The binder covers a patch on a bacterial hydrolase where an exposed strand runs beside a helix, with small hydrophobic side chains between them and charged ones along the rim.

Target sequence: MGTVVLVHGAFVDGSSWRPVYDLLTADGYRIAVVQNPTLSLHDDAAVTRRTIDALEGPLVLAGHSYGGAVITEAGTHDKAAALVYIAAFAPDAGETVKALGGDPDSPDLPIVEGPGGFFFQNRDTFHDAFGADLSAADAAFLADSQVPWGADAMAGAVTEPAWRSKPSWYLIATEDRMITPSDQRAMANRAGATTVEVAASHAVYMTQPRAVAALIRQAVG

The starting minibinder, 86 residues long: GRWVFRVIKMDDEQVDELIELLEELLEGGDPEEIRRRLAELAAAAAADDDDDDVAFVPKIPDDGEIPKVPVKYALDVARDYRARGR

The binder's first strand pairs with the target's at E197, while its third helix lies across target V196, A211, A214 and L215 and reaches toward R210, R217 and D27. All structures and binding effects here are a model's predictions, not measurements.

Problem: Binder F56 rests on target V198 and A211, while binder R84 holds L23 and forms a salt bridge with D27. Do F56E and R84L leave binding intact?

Solution: No, they are predicted to impair it, so the starting design remains the current lead. The model cannot place the variant reliably. A charge facing hydrophobic residues may be costly, but either mutation could be responsible.

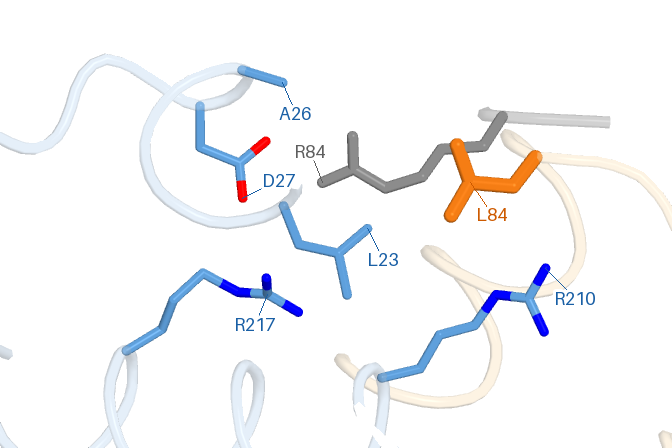
R84L, old side chain in gray and new in orange, with target L23, D27, R210 and R217 in blue. Only one of the repeated predictions is pictured each time, with dashes for its possible hydrogen bonds; the text follows the consensus of the predictions, so the two can differ.

Problem: Binder R84 pairs with target D27, and R86 grazes R210. Does the R84I, R86E variant bind more tightly or more loosely than the current lead?

Solution: Neither; it should bind about as well, and the lead stays. Neither new residue keeps a steady contact, and binder F5 loses its backbone hydrogen bond to target E197. R84 appears dispensable in this combination.

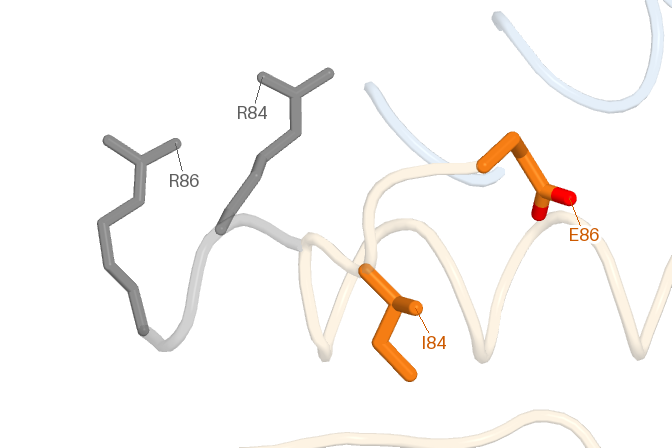
R84I and R86E, with the old binder laid onto the new pose.

Problem: On the binder's third helix, V69 hardly reaches target T194 and Q218, while Y73 sits in the hydrophobic patch and hydrogen-bonds to the backbone of A211. Would binding be better or worse after V69H and Y73F?

Solution: Better, the model predicts, and both carry forward. H69 lies against target T194 and V196. F73 gives up the hydrogen bond but keeps its packing and adds V198. A plain ring may suit this greasy surface, though the gain could come from either mutation.

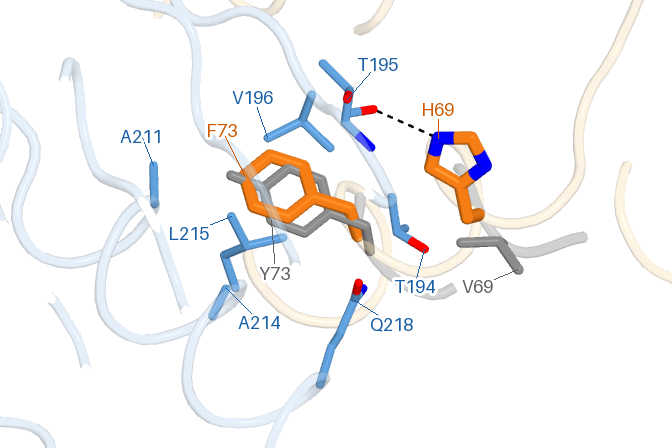
Y73F and V69H with target T194, V196, A211, A214, L215 and Q218.

Problem: Binder Y81 skims target R210, and R84 engages L23 and D27. Do Y81Q and R84I leave binding intact?

Solution: No, predicted binding falls sharply, and the pair is dropped. No dependable pose emerges to explain why. R84I was tolerated earlier, so the cause may be Y81Q, the combination or the changed background.

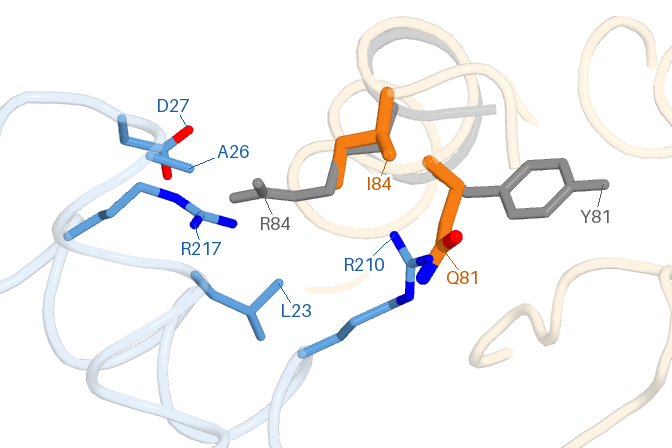
R84I and Y81Q laid onto the earlier design's pose, near target L23, D27, R210 and R217.

Problem: Binder F73 fills the hydrophobic patch around target V196 and L215, while R86 brushes R210. Does the F73R, R86V variant bind more tightly or more loosely?

Solution: Far more loosely, by prediction, so the lead stands. The model finds no convincing arrangement. Burying arginine's charge among nonpolar side chains is the likeliest cause, although R86V is not tested alone.

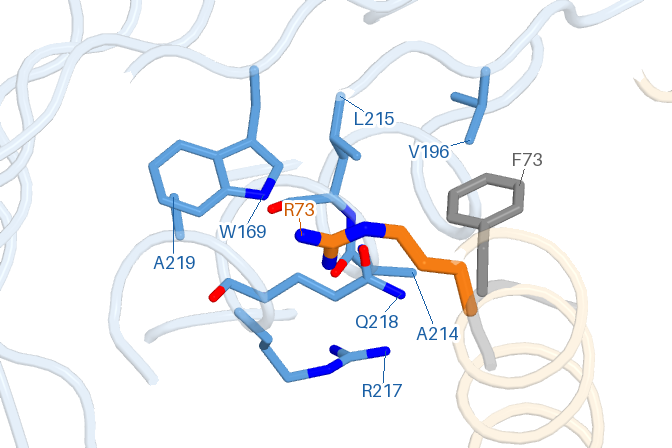
F73R laid onto the earlier design's pose, with target V196, A214, L215 and Q218.

Problem: Binder R2, in the opening loop, leans on target E197 and sits near the similarly charged R185. Would binding be better or worse after R2H?

Solution: Neither, it should be similar, and R2 stays. Histidine makes no lasting contact. Losing a useful contact and a repulsion together may roughly cancel out.

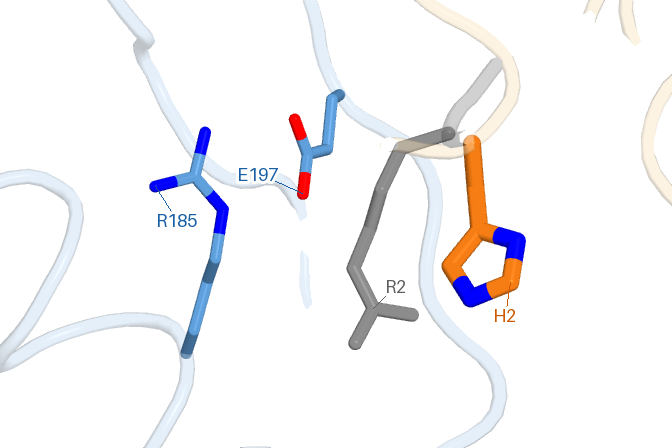
R2H with target R185 and E197.

Problem: Binder D76, on the third helix, forms a salt bridge with target R217. Does D76L leave binding intact?

Solution: Yes, predicted binding is essentially untouched, and the mutation is not kept. Leucine lies against target A214 and R217, while binder D80 picks up a salt bridge to R217, which may compensate.

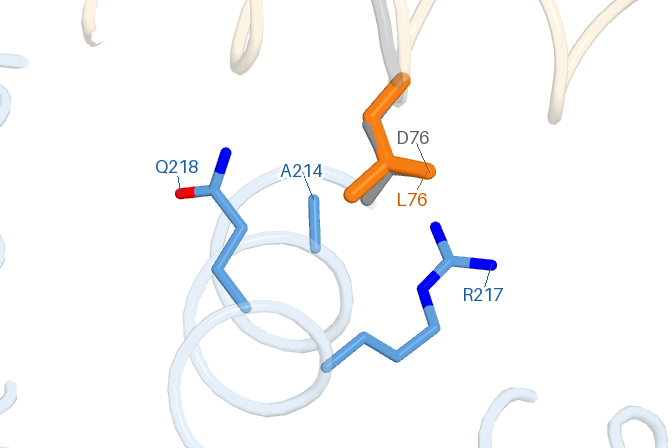
D76L with target A214, R217 and Q218.

Problem: Binder R2 rests against target E197, which W3 only just reaches. Does the R2E, W3K variant bind more tightly or more loosely?

Solution: Much more loosely, the model suggests, and it is discarded. Its placement is uncertain. Since histidine is tolerated at position 2, losing arginine seems an insufficient explanation; glutamate may repel E197, or the binder may need its tryptophan.

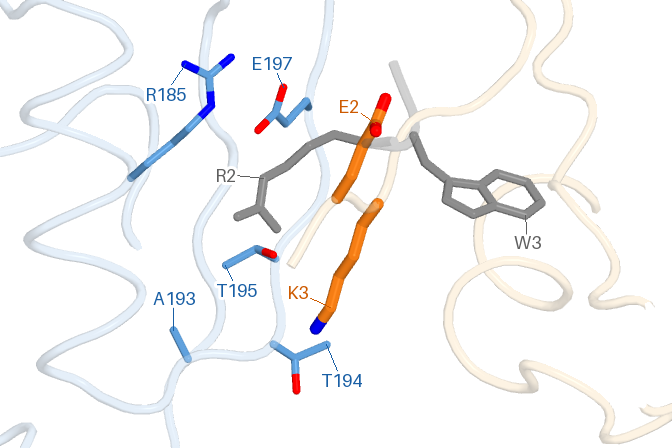
R2E and W3K with target R185, T195 and E197.

Problem: Binder F5 touches target V196 and makes backbone hydrogen bonds with E197 and A199, while G85 lightly meets R210. Would binding be better or worse after F5M and G85E?

Solution: Worse, by the model's estimate, so neither is kept. There is no trustworthy pose to inspect. The ring may help steady the paired strands, but G85E could also be responsible.

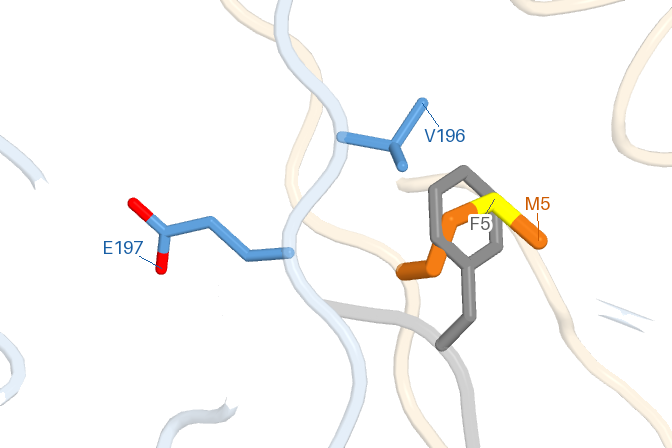
F5M with target V196 and E197.

Problem: Binder V7, on the first strand, makes only glancing contact with target Q208. Does V7P leave binding intact?

Solution: Yes, and it is predicted to improve it, giving a new lead. Proline nestles against target A199 and Q208. It often disrupts strands, but here its rigid ring may fix the backbone in a shape that suits these loop residues.

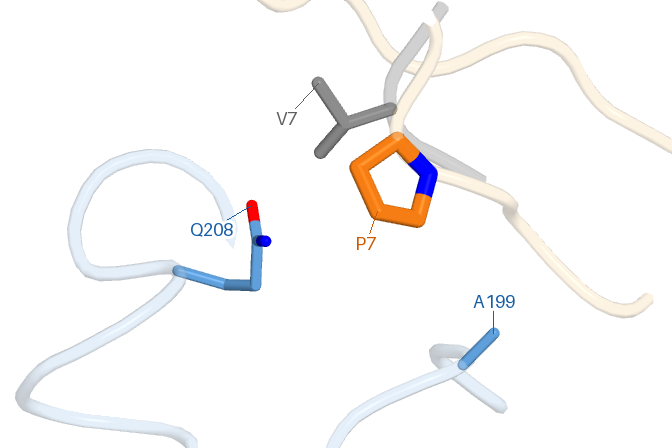
V7P with target A199 and Q208.

Problem: In the current lead, binder Y81 lies against target R210. Does the Y81E variant bind more tightly or more loosely?

Solution: Neither; it is expected to bind about as well, so the lead is unchanged. Glutamate forms a salt bridge with R210, apparently an even trade for the ring's packing.

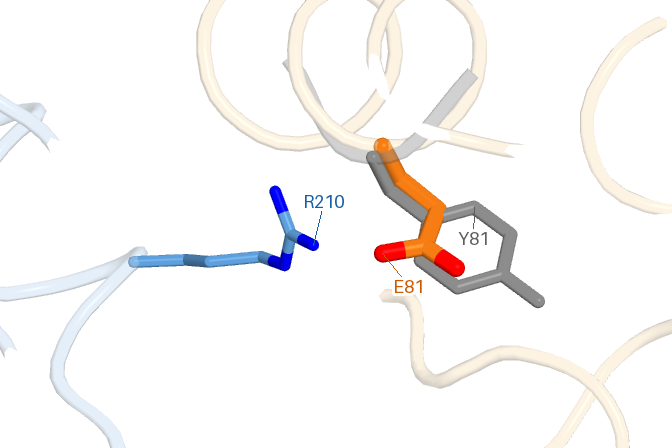
Y81E with target R210.

Problem: On the binder's first strand, V4 contacts target T174, and P7 contacts A199 and Q208. Would binding be better or worse after V4Y and P7F?

Solution: Worse, in the prediction, and both are set aside. Y4 meets target E197, and F7 covers V198, Q208 and A211, exactly the contacts that binder F56 now loses. The new ring may simply crowd out its neighbor.

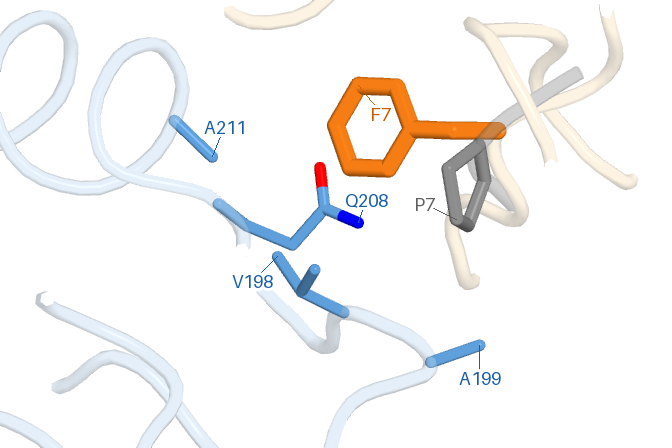
P7F with target V198, A199, Q208 and A211.

Problem: Binder F56, on the second strand, covers target V198, Q208 and A211, while P70 in the third helix has no steady partner. Do F56L and P70L leave binding intact?

Solution: Yes, and computed binding improves, so both join the lead. L56 keeps only A211, and L70 reaches V196. Binder F5 gains target V198, H69 gains a backbone hydrogen bond to Q218, and R2 slips off E197. Better packing or a more regular helix without proline could explain the gain.

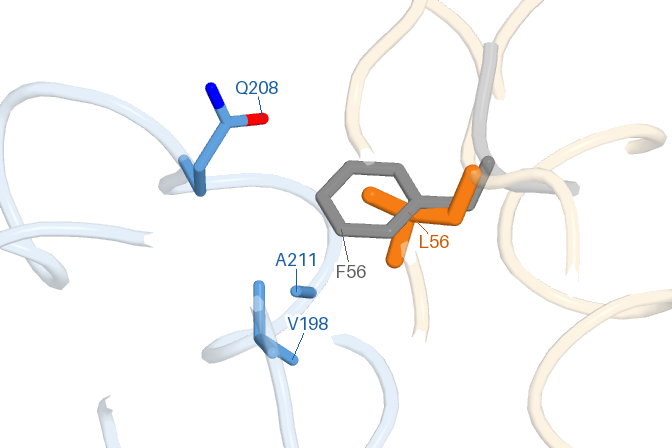
F56L with target V198, Q208 and A211.

Problem: Binder F73 spans the hydrophobic patch, while D76 touches target A214 and pairs with R217. Does the F73L, D76E variant bind more tightly or more loosely?

Solution: More loosely, according to the model, and the lead holds. E76 preserves the salt bridge, but L73 loses target V198 and A211 while gaining Q218. Leucine probably covers the patch less fully than a ring does.

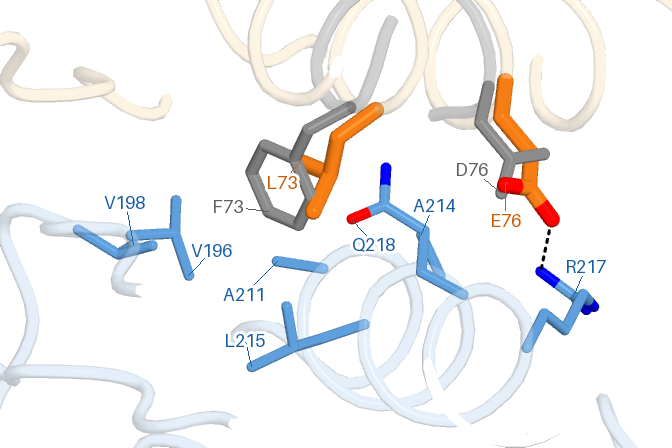
F73L and D76E with target V196, V198, A211, A214, L215 and R217.

Problem: Binder D76 and R84 form salt bridges with target R217 and D27, respectively. Would binding be better or worse after D76F and R84I?

Solution: Worse, the model predicts, so neither stays. F76 rests on target A214 and R217, and I84 on R210, with both bridges and the hold on L23 gone. Each position has accepted a hydrophobic residue before, so the combined loss or phenylalanine's bulk may be the trouble.

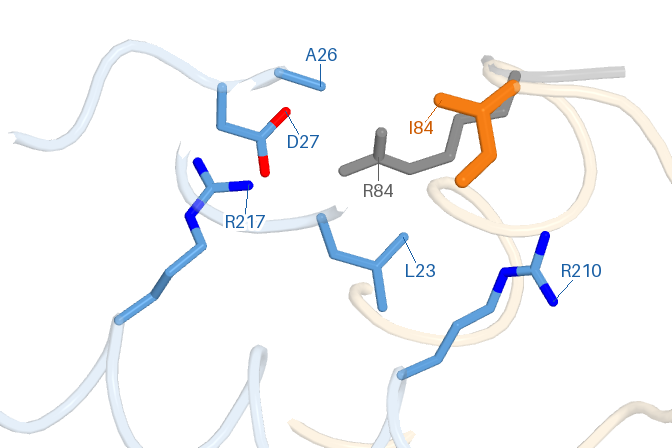
R84I with target L23, D27, R210 and R217.

Problem: Binder K9, on the first strand, and A83, on the third helix, have no steady target contacts. Do K9P and A83R leave binding intact?

Solution: Yes, and predicted binding improves, so both carry forward. P9 makes no stable contact, while R83 forms a salt bridge with target D27 despite lying near R217. Binder D80 switches its bridge from R210 to R217. The rearranged charges may help, as might a stiffer backbone.

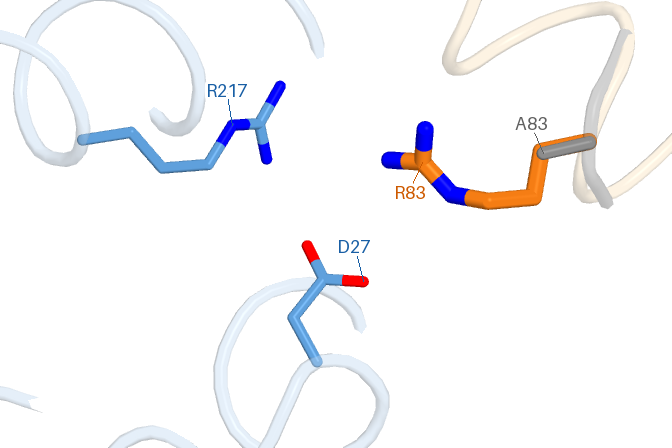
A83R with target D27 and R217.

Problem: Binder V77 and Y81 both press against target R210. Does the V77F, Y81M variant bind more tightly or more loosely?

Solution: More loosely, as modelled, and it is dropped. Both new residues still touch R210, and F77 adds A211, but binder D76 loses A214. The larger ring may nudge the helix out of position.

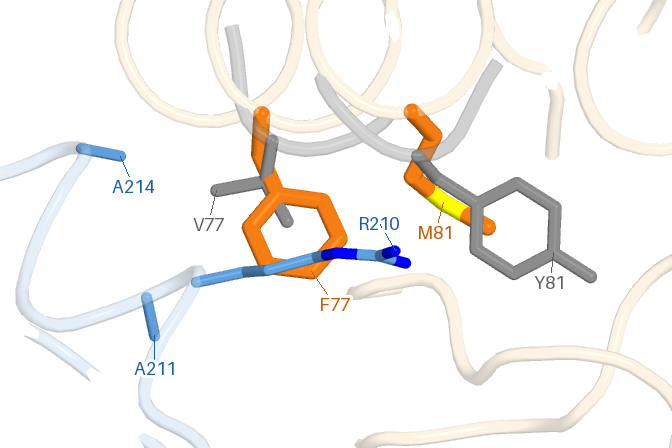
V77F and Y81M with target R210, A211 and A214.

Problem: Binder I66 sits in a loop with no steady target contact, and Y81 rests on target R210. Would binding be better or worse after I66V and Y81E?

Solution: Better, by prediction, and both are kept. V66 finds no regular partner, and E81 lies against R210, this time without a salt bridge. The contacts do not explain the gain. Y81E alone was neutral in an earlier round, so I66V or the newer background may matter.

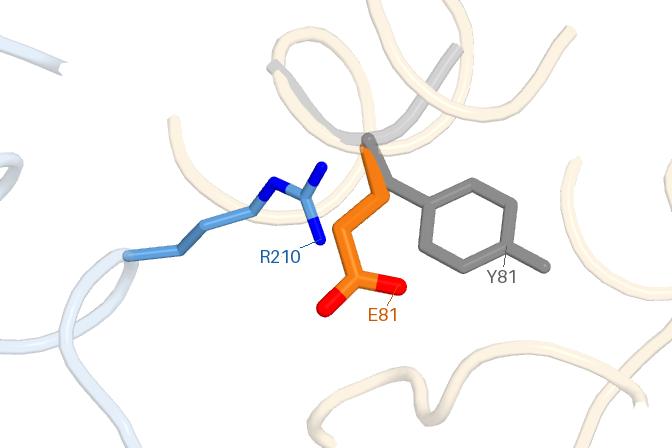
Y81E with target R210.

That variant is the best design overall, with a confidently modelled interface and far better predicted binding than the start. It carries V7P, K9P, F56L, I66V, V69H, P70L, Y73F, Y81E and A83R.

Final sequence: GRWVFRPIPMDDEQVDELIELLEELLEGGDPEEIRRRLAELAAAAAADDDDDDVALVPKIPDDGEVPKHLVKFALDVARDERRRGR

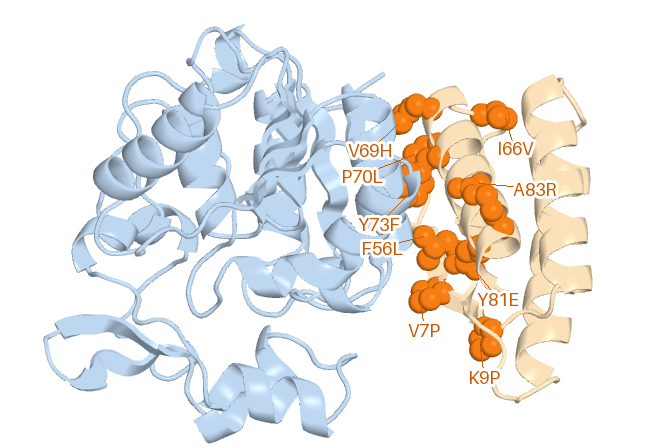
The whole final complex, target in pale blue and binder in pale orange, with side chains that differ from the start as orange spheres.

The predictions favor a hydrophobic center: phenylalanine at binder position 73 over target V196, A211, A214 and L215, flanked by leucines at 56 and 70, with H69 at T194. Beside it, they favor a strand that pairs with target E197 and A199 through F5, followed by a compact proline at 7. That proline is the only gain traced to a single mutation.

At the rim, the favored design sets acidic D76 and D80 against target R217, V77 and E81 against R210, and R84 against L23 and D27; the bridge from R83 does not persist in the final model. Several rim positions tolerate substitution, though not in every combination. The changes to avoid, each seen only alongside another mutation, are charges at 56 or 73, leucine in place of the ring at 73, bulky rings at 7 or 77, an acid at 2, and removing the salt bridges at 76 and 84 together.